The target was the mitochondrial protein Mmf1 from leotiomyceta. Its binding site consisted mostly of loops, including a proline-rich stretch near the N-terminus.

Target sequence: MSKARTPIRTQKAPLPPPFLSQGMIAGDLVYCSGQVGVDPNTGKMVEGPIQNRAKQVLQNLGAVLEAGGSSLQDVVKVNIFLADMGDFTAVNEVYSSFFADPKPARTCVAVKTLPLGTDVEIECSGLVTRDNRNSRL

Starting antibody Fv: VH: EVQLVQSGAEVKKPGSSVKVSCKASGGTLRNSENSWVRQAPGQGLEWMGGIFLLLDSLNYAQKFQGRVTITADESTSTAYMELSSLRSEDTAVYYCARIDWDYYNPTLSWGQGTLVTVSS VL: NFMLTQPHSVSESPGKTVTISCTRSSGEIEMHDSYWYQQRPGSAPTTVIYRDKFRPSGVPDRFSGSIDSSSNSASLTISGLKTEDEADYYCQSDDRSTGISVFGGGTKLTVL

Modelled complex:
Amino acid sequence: MSKARTPIRTQKAPLPPPFLSQGMIAGDLVYCSGQVGVDPNTGKMVEGPIQNRAKQVLQNLGAVLEAGGSSLQDVVKVNIFLADMGDFTAVNEVYSSFFADPKPARTCVAVKTLPLGTDVEIECSGLVTRDNRNSRL
Amino acid sequence: EVQLVQSGAEVKKPGSSVKVSCKASGGTLRNSENSWVRQAPGQGLEWMGGIFLLLDSLNYAQKFQGRVTITADESTSTAYMELSSLRSEDTAVYYCARIDWDYYNPTLSWGQGTLVTVSS
Amino acid sequence: NFMLTQPHSVSESPGKTVTISCTRSSGEIEMHDSYWYQQRPGSAPTTVIYRDKFRPSGVPDRFSGSIDSSSNSASLTISGLKTEDEADYYCQSDDRSTGISVFGGGTKLTVL
Repeated sequence: MSKARTPIRTQKAPLPPPFLSQGMIAGDLVYCSGQVGVDPNTGKMVEGPIQNRAKQVLQNLGAVLEAGGSSLQDVVKVNIFLADMGDFTAVNEVYSSFFADPKPARTCVAVKTLPLGTDVEIECSGLVTRDNRNSRL
Repeated sequence: EVQLVQSGAEVKKPGSSVKVSCKASGGTLRNSENSWVRQAPGQGLEWMGGIFLLLDSLNYAQKFQGRVTITADESTSTAYMELSSLRSEDTAVYYCARIDWDYYNPTLSWGQGTLVTVSS
Repeated sequence: NFMLTQPHSVSESPGKTVTISCTRSSGEIEMHDSYWYQQRPGSAPTTVIYRDKFRPSGVPDRFSGSIDSSSNSASLTISGLKTEDEADYYCQSDDRSTGISVFGGGTKLTVL
């Protein structure tokens, strides 16, 4: 038998377009697609300061991780993409409240444009835990 | 916004073929799901098949397998549906329908329909 | 593969609320996208709900969509019914593993 990889699909995060999965389970890890600040219940970008979008992004990632048997506290790597590095402190305020020690490894960079013209996108990968697997059922 | 314009109505004899075109203004054909749907007089909508170039996907409803051919021409932003071995029960309005993806954001469009009449 | 079952007709008075069901015969409905279309006589269909619950631009918020995994069904709910809502309504869903799509048989909505 070849090693399996399992797509994640949950209504608690924005539904993915047909060319990607919200996340994939492979081995001991959940690999999450990047998330933007779209509210999964309305399908619309959250308005207001970037902190509101960053919070929604992290909530979306949390939902995908939970559906894959992981959690934000099981994250090992984070990549943050900003439209403007001037927003680093604002995003970091929100980010820091979502992760306890030990902190995940992290990259944060500025990019020219982001999907839907937004100002923040975050992706992550986290460890699958047995307790979270049982909660999926 | 994407608008779909289909080729004009056709009158065909049994046993012949028809090829209906669907030209898009806007969007990118490669990133779009293109479906063909027909509706016989007084009846409901019936999915015939679809093409999605990005994913190299081409699928037909079992009822039409072997008679329908769906193609797409990126250079003209046009999708085609050809139905062969026509019968009187193939008299219907044929619609193209399309989902254009802007990353997370789909745009959904319907063509105006093409009446195909099959009569002896 | 699978079928989508809709009631043949529904009717309700202006100002009231109607719900049109669409039951999927196999495969979990929440694992696939569901769509709702409105068709007035002599016209092409138009999309009123995409991906289970979202409205295209220009569709009034009195149109809403939902899914129910326990009954394996999608629903279109139209509140504050208007006479202009009188039309045929079709649901559509797919099978992600095969790439096949299916329409329901359609529901004629009469606004009395």

All structures were computed, and every binding outcome was a prediction from a modeled interface, not a measurement. Numbering is sequential along each chain. Binder residues are marked VH or VL, and unmarked residues belong to the target.

Initially, VH CDR-H2 and CDR-H3 covered P17, P18, F19 and P115, while VL CDR-L1 and CDR-L2 engaged R9, Q11, L15, P16 and the P40–G43 loop.

## Step 1

With VH D102E + VH Y103I + VL D33R + VL R96Q, the binder was predicted to rank far below its parent, the starting design. No reliable pose emerged, leaving the new contacts unknown. Replacing the salt bridge between VL D33 and R9 with two positive charges was one plausible cause.

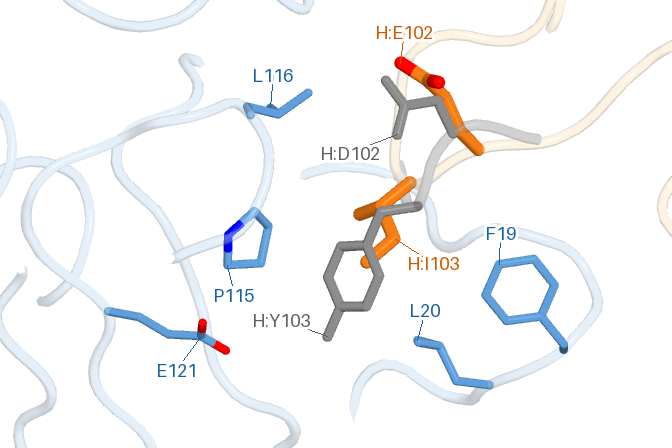
VH Y103I and VH D102E near F19, P115 and L116, with old side chains gray, new ones orange and target residues blue. Each close-up shows one of several predicted models, with close polar atoms joined by dashes; the description keeps to bonds found in a majority of the models.

## Step 2

VH N105F + VL M31Y + VL D52T + VL K53Y, applied to the same parent, yielded a much looser predicted binder. This complex also could not be modeled with confidence. The original VL residues had contacted R9, Q11 and P40, respectively, and two added rings may have crowded that region.

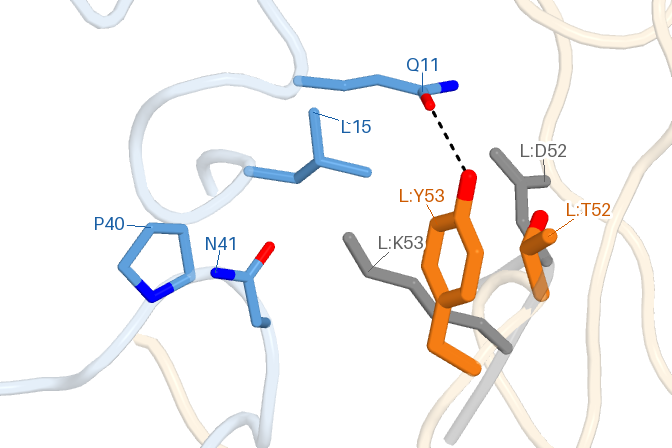
VL K53Y and VL D52T beside Q11, L15, P40 and N41.

## Step 3

The VL F54Y variant gained predicted affinity and became the parent. Phenylalanine had rested against T42 and G43. Tyrosine kept those contacts, reached L15 and N41, and hydrogen-bonded to the backbones of L15 and P40. Its added hydroxyl apparently let one ring bridge two target loops. Elsewhere, VH Y103 gained a hydrogen bond to the G34 backbone.

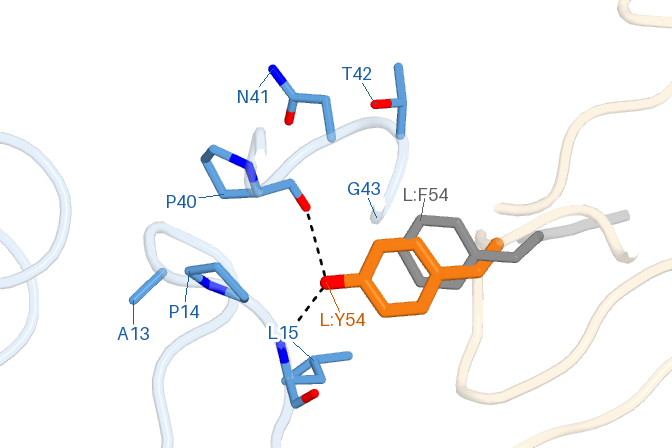
VL F54Y with L15 and the P40–G43 loop.

## Step 4

For predicted binding, VH Y104L + VL Y54F was harmful. VH Y104 had lain along P14–P17, whereas leucine touched P16, P17 and V38. The VL reversion removed both backbone hydrogen bonds and could itself explain the decline, so the effect of the leucine remained uncertain.

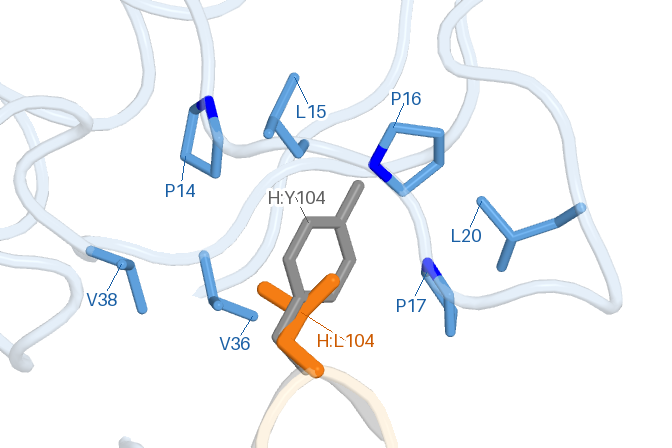
VH Y104L alongside P14–P17 and V38.

## Step 5

Against the parent, the VL D52I variant roughly tied on predicted affinity and was not retained. Isoleucine preserved packing against L15 but gave up the salt bridge to R9 and the hydrogen bond to Q11. Those polar bonds may have barely repaid the cost of stripping water from the aspartate.

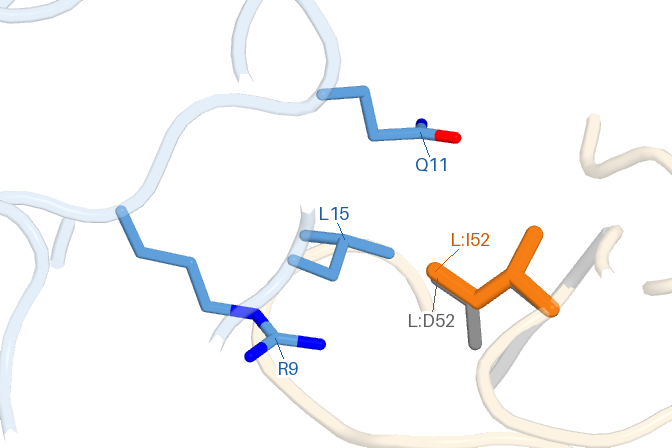
VL D52I near R9, Q11 and L15.

## Step 6

Once the binder acquired VH F52Y + VH L54R + VH Y103N + VL E30Y, the complex was expected to be less stable. VH Y52 still met P18, and VL Y30 added contacts with R9 and Q11. However, VH R54 lost touch with F19, and VH N103 kept P115 without L116 or the G34 hydrogen bond. Reduced hydrophobic coverage may have outweighed the additions.

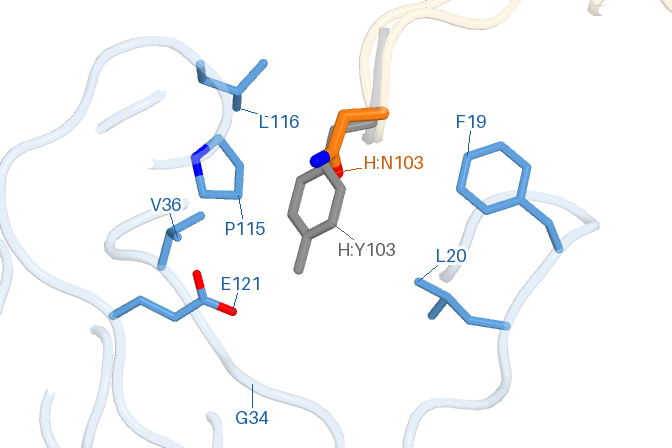
VH Y103N with G34, P115 and L116.

## Step 7

With VH L55V, the binder was predicted to rank alongside the parent, which was kept. Leucine had touched P18 and F19, while the shorter valine reached only F19. The P18 contact from this position therefore seemed dispensable.

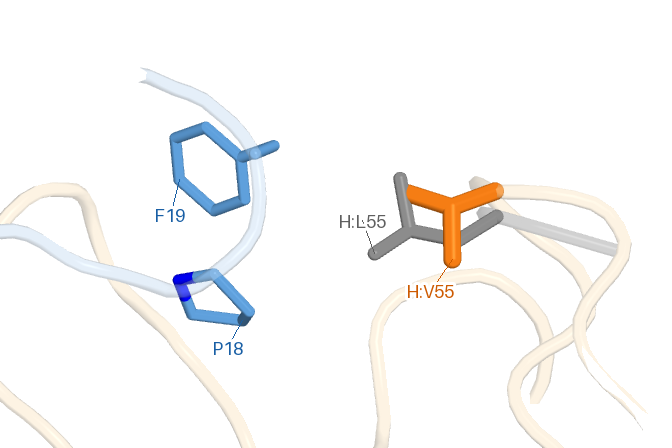
VH L55V beside P18 and F19.

## Step 8

VH L54S + VL E30D yielded a tighter predicted binder, and both substitutions were carried forward. Serine gave up the leucine's packing against F19, and aspartate kept the main-chain hydrogen bond to R9. VH Y103 gained L20 but lost its bond to G34. These contacts did not readily explain the gain, and neither substitution was tested alone.

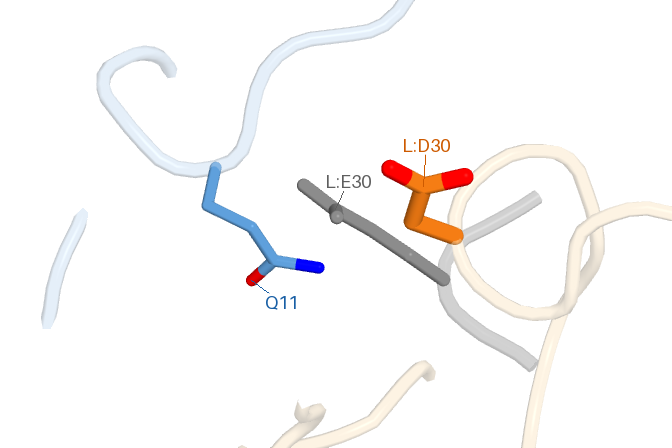
VL E30D near Q11.

## Step 9

The VH D102Y + VL Y54N variant suffered a large loss of predicted affinity. VH Y102 packed against L116, which the aspartate had only grazed. VL N54, however, lost both backbone hydrogen bonds and merely brushed G43. Although asparagine can form hydrogen bonds, it was probably too short to span the two loops.

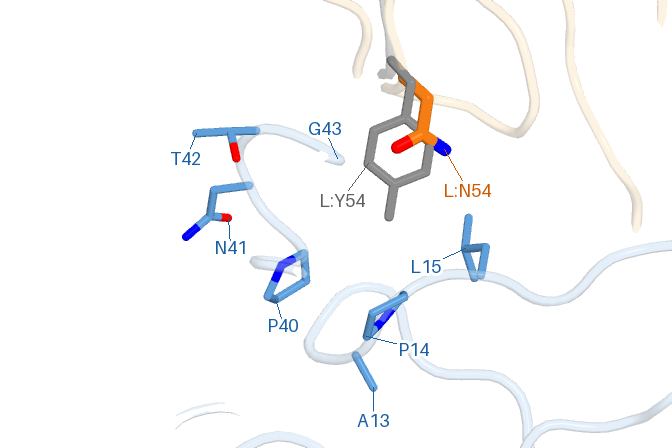
VL Y54N with L15 and P40–G43.

## Step 10

For modeled binding, VH Y103G + VL D30E was detrimental. Glycine abandoned the tyrosine's contacts with L20, P115 and L116 and scarcely reached F19, while neighboring VH Y104 lost P14–P16. VL E30 retained the main-chain bond to R9. Removing the ring may have loosened CDR-H3, although the VL reversion could also have contributed.

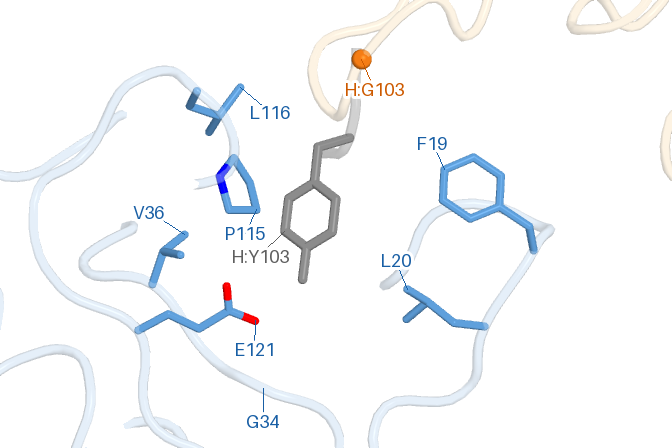
VH Y103G near F19, L20, P115 and L116.

## Step 11

Against the parent, the VH D102I + VL D33W variant lost heavily on predicted affinity. VH position 102 remained in marginal contact with L116. VL W33 lay against R9, L15 and P16, but the salt bridge was gone, as was the packing of VL M31 against R9. Added nonpolar contact seemed a poor replacement for pairing with the arginine's charge.

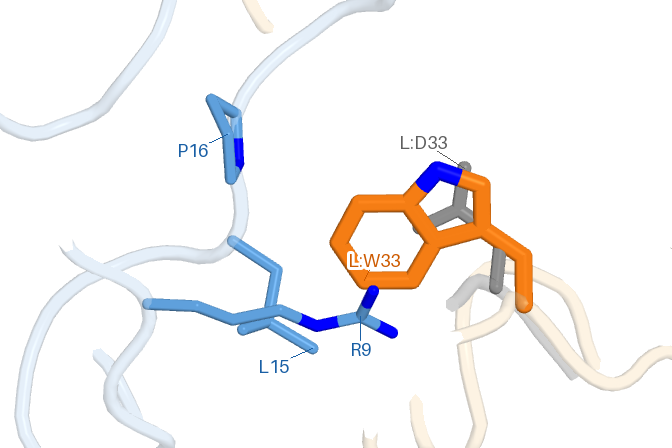
VL D33W beside R9, L15 and P16.

## Step 12

With VL D33S + VL Y54R in place, the complex was expected to be far less stable than the parent's. Serine reduced the R9 salt bridge to a neutral hydrogen bond. Arginine held on to P40 and G43 but lost the tyrosine's contacts with L15, N41 and T42. Two likely anchors changed together, so their costs could not be separated.

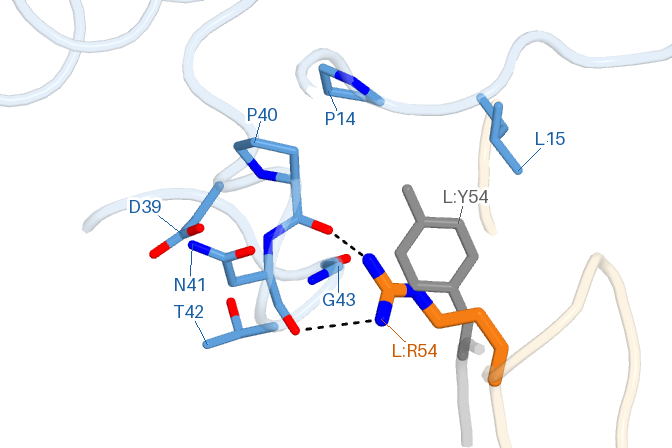
VL Y54R with L15 and D39–G43.

## Step 13

With VH D102W + VH Y103W + VL M31E + VL R96M, the binder was predicted to rank below the parent. VH W103 kept the tyrosine's packing and added F19, but VH W101 lost F19, suggesting an exchange of contacts with little net benefit. VL E31 only skimmed R9, where methionine had packed, despite its complementary charge. VH W102 and VL M96 replaced marginal contacts with no persistent ones.

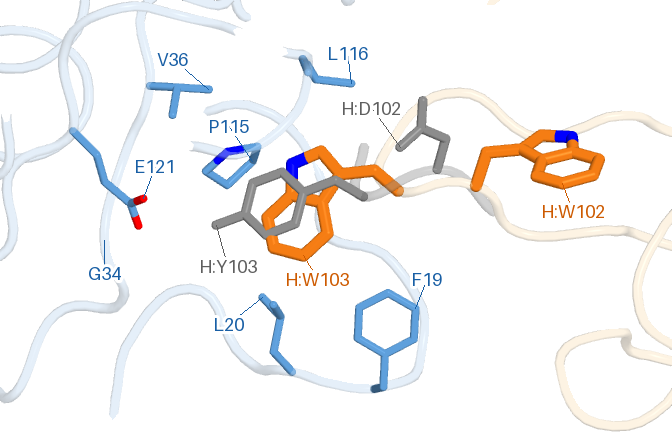
VH Y103W and VH D102W near F19, L20, P115 and L116.

## Step 14

VH L29F + VH S57T + VL E28L + VL D94E, applied to the parent, yielded a tighter predicted binder, and all four were retained. None of the original residues had contacted the target consistently. Of the replacements only VL L28 did, lying against R136. Elsewhere, VH Y103 regained its G34 hydrogen bond, VH Y104 took over the L20 contact, and VL R96 bonded to the P16 backbone. Both a wider interface and indirect loop adjustments may have helped, but no single substitution could be credited.

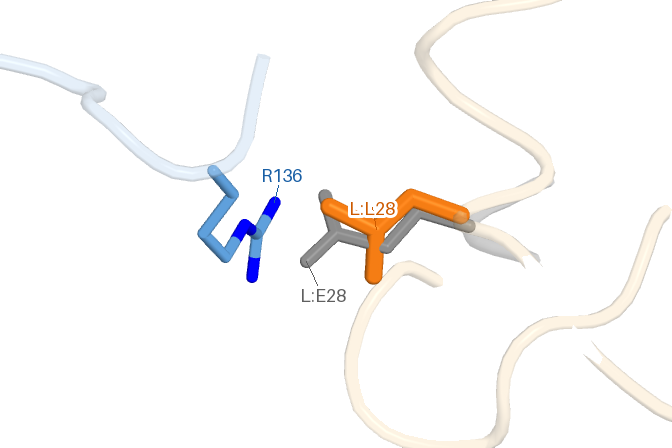
VL E28L beside R136.

## Step 15

The VH L55I + VH Y104R + VL D52S + VL Y54D variant fell sharply in predicted affinity from the new parent. VH R104 exchanged broad packing across P14–P17 and L20 for a hydrogen bond to the L15 backbone. VL D54 no longer bridged L15 and P40, VL S52 lost R9, Q11 and L15, and VH I55 only grazed F19. Charged side chains probably suited these surfaces poorly compared with the two tyrosines.

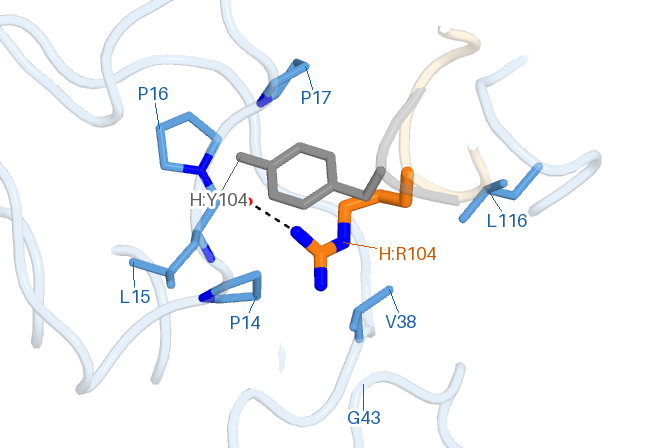
VH Y104R alongside P14–P17.

## What the predictions favored

The best design came from step 14 and was predicted to bind far better than the start. It carried VH L29F + VH L54S + VH S57T + VL E28L + VL E30D + VL F54Y + VL D94E. In its confidently modeled interface, VL D30 also formed a salt bridge with R136.

Final design: VH: EVQLVQSGAEVKKPGSSVKVSCKASGGTFRNSENSWVRQAPGQGLEWMGGIFLSLDTLNYAQKFQGRVTITADESTSTAYMELSSLRSEDTAVYYCARIDWDYYNPTLSWGQGTLVTVSS VL: NFMLTQPHSVSESPGKTVTISCTRSSGLIDMHDSYWYQQRPGSAPTTVIYRDKYRPSGVPDRFSGSIDSSSNSASLTISGLKTEDEADYYCQSEDRSTGISVFGGGTKLTVL

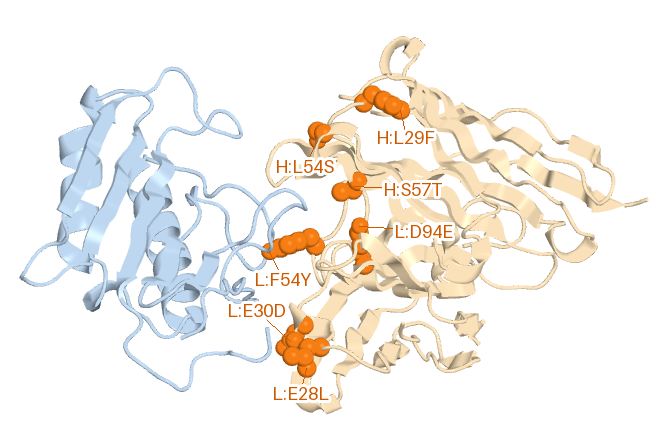
The final complex, with the target pale blue, the binder pale orange and side chains that differ from the start as orange spheres.

The clearest preference was for tyrosine at VL 54, whose ring and hydroxyl joined L15 to the P40–G43 loop. The predictions also favored aspartate at VL 33 opposite R9, and tyrosines at VH 103 and VH 104 over P115–L116 and the proline-rich stretch, although that evidence came from combined substitutions. VH W101 covered P17–F19 but was never varied. Leucine at VL 28 and aspartate at VL 30 appeared well suited to R136.

The models tolerated valine at VH 55 and isoleucine at VL 52, and did not require a hydrophobic residue at VH 54. They disfavored designs that removed the negative charge at VL 33 or replaced the interface tyrosines with smaller or charged residues. Extra bulk at VH 102 rescued none of the variants that carried it.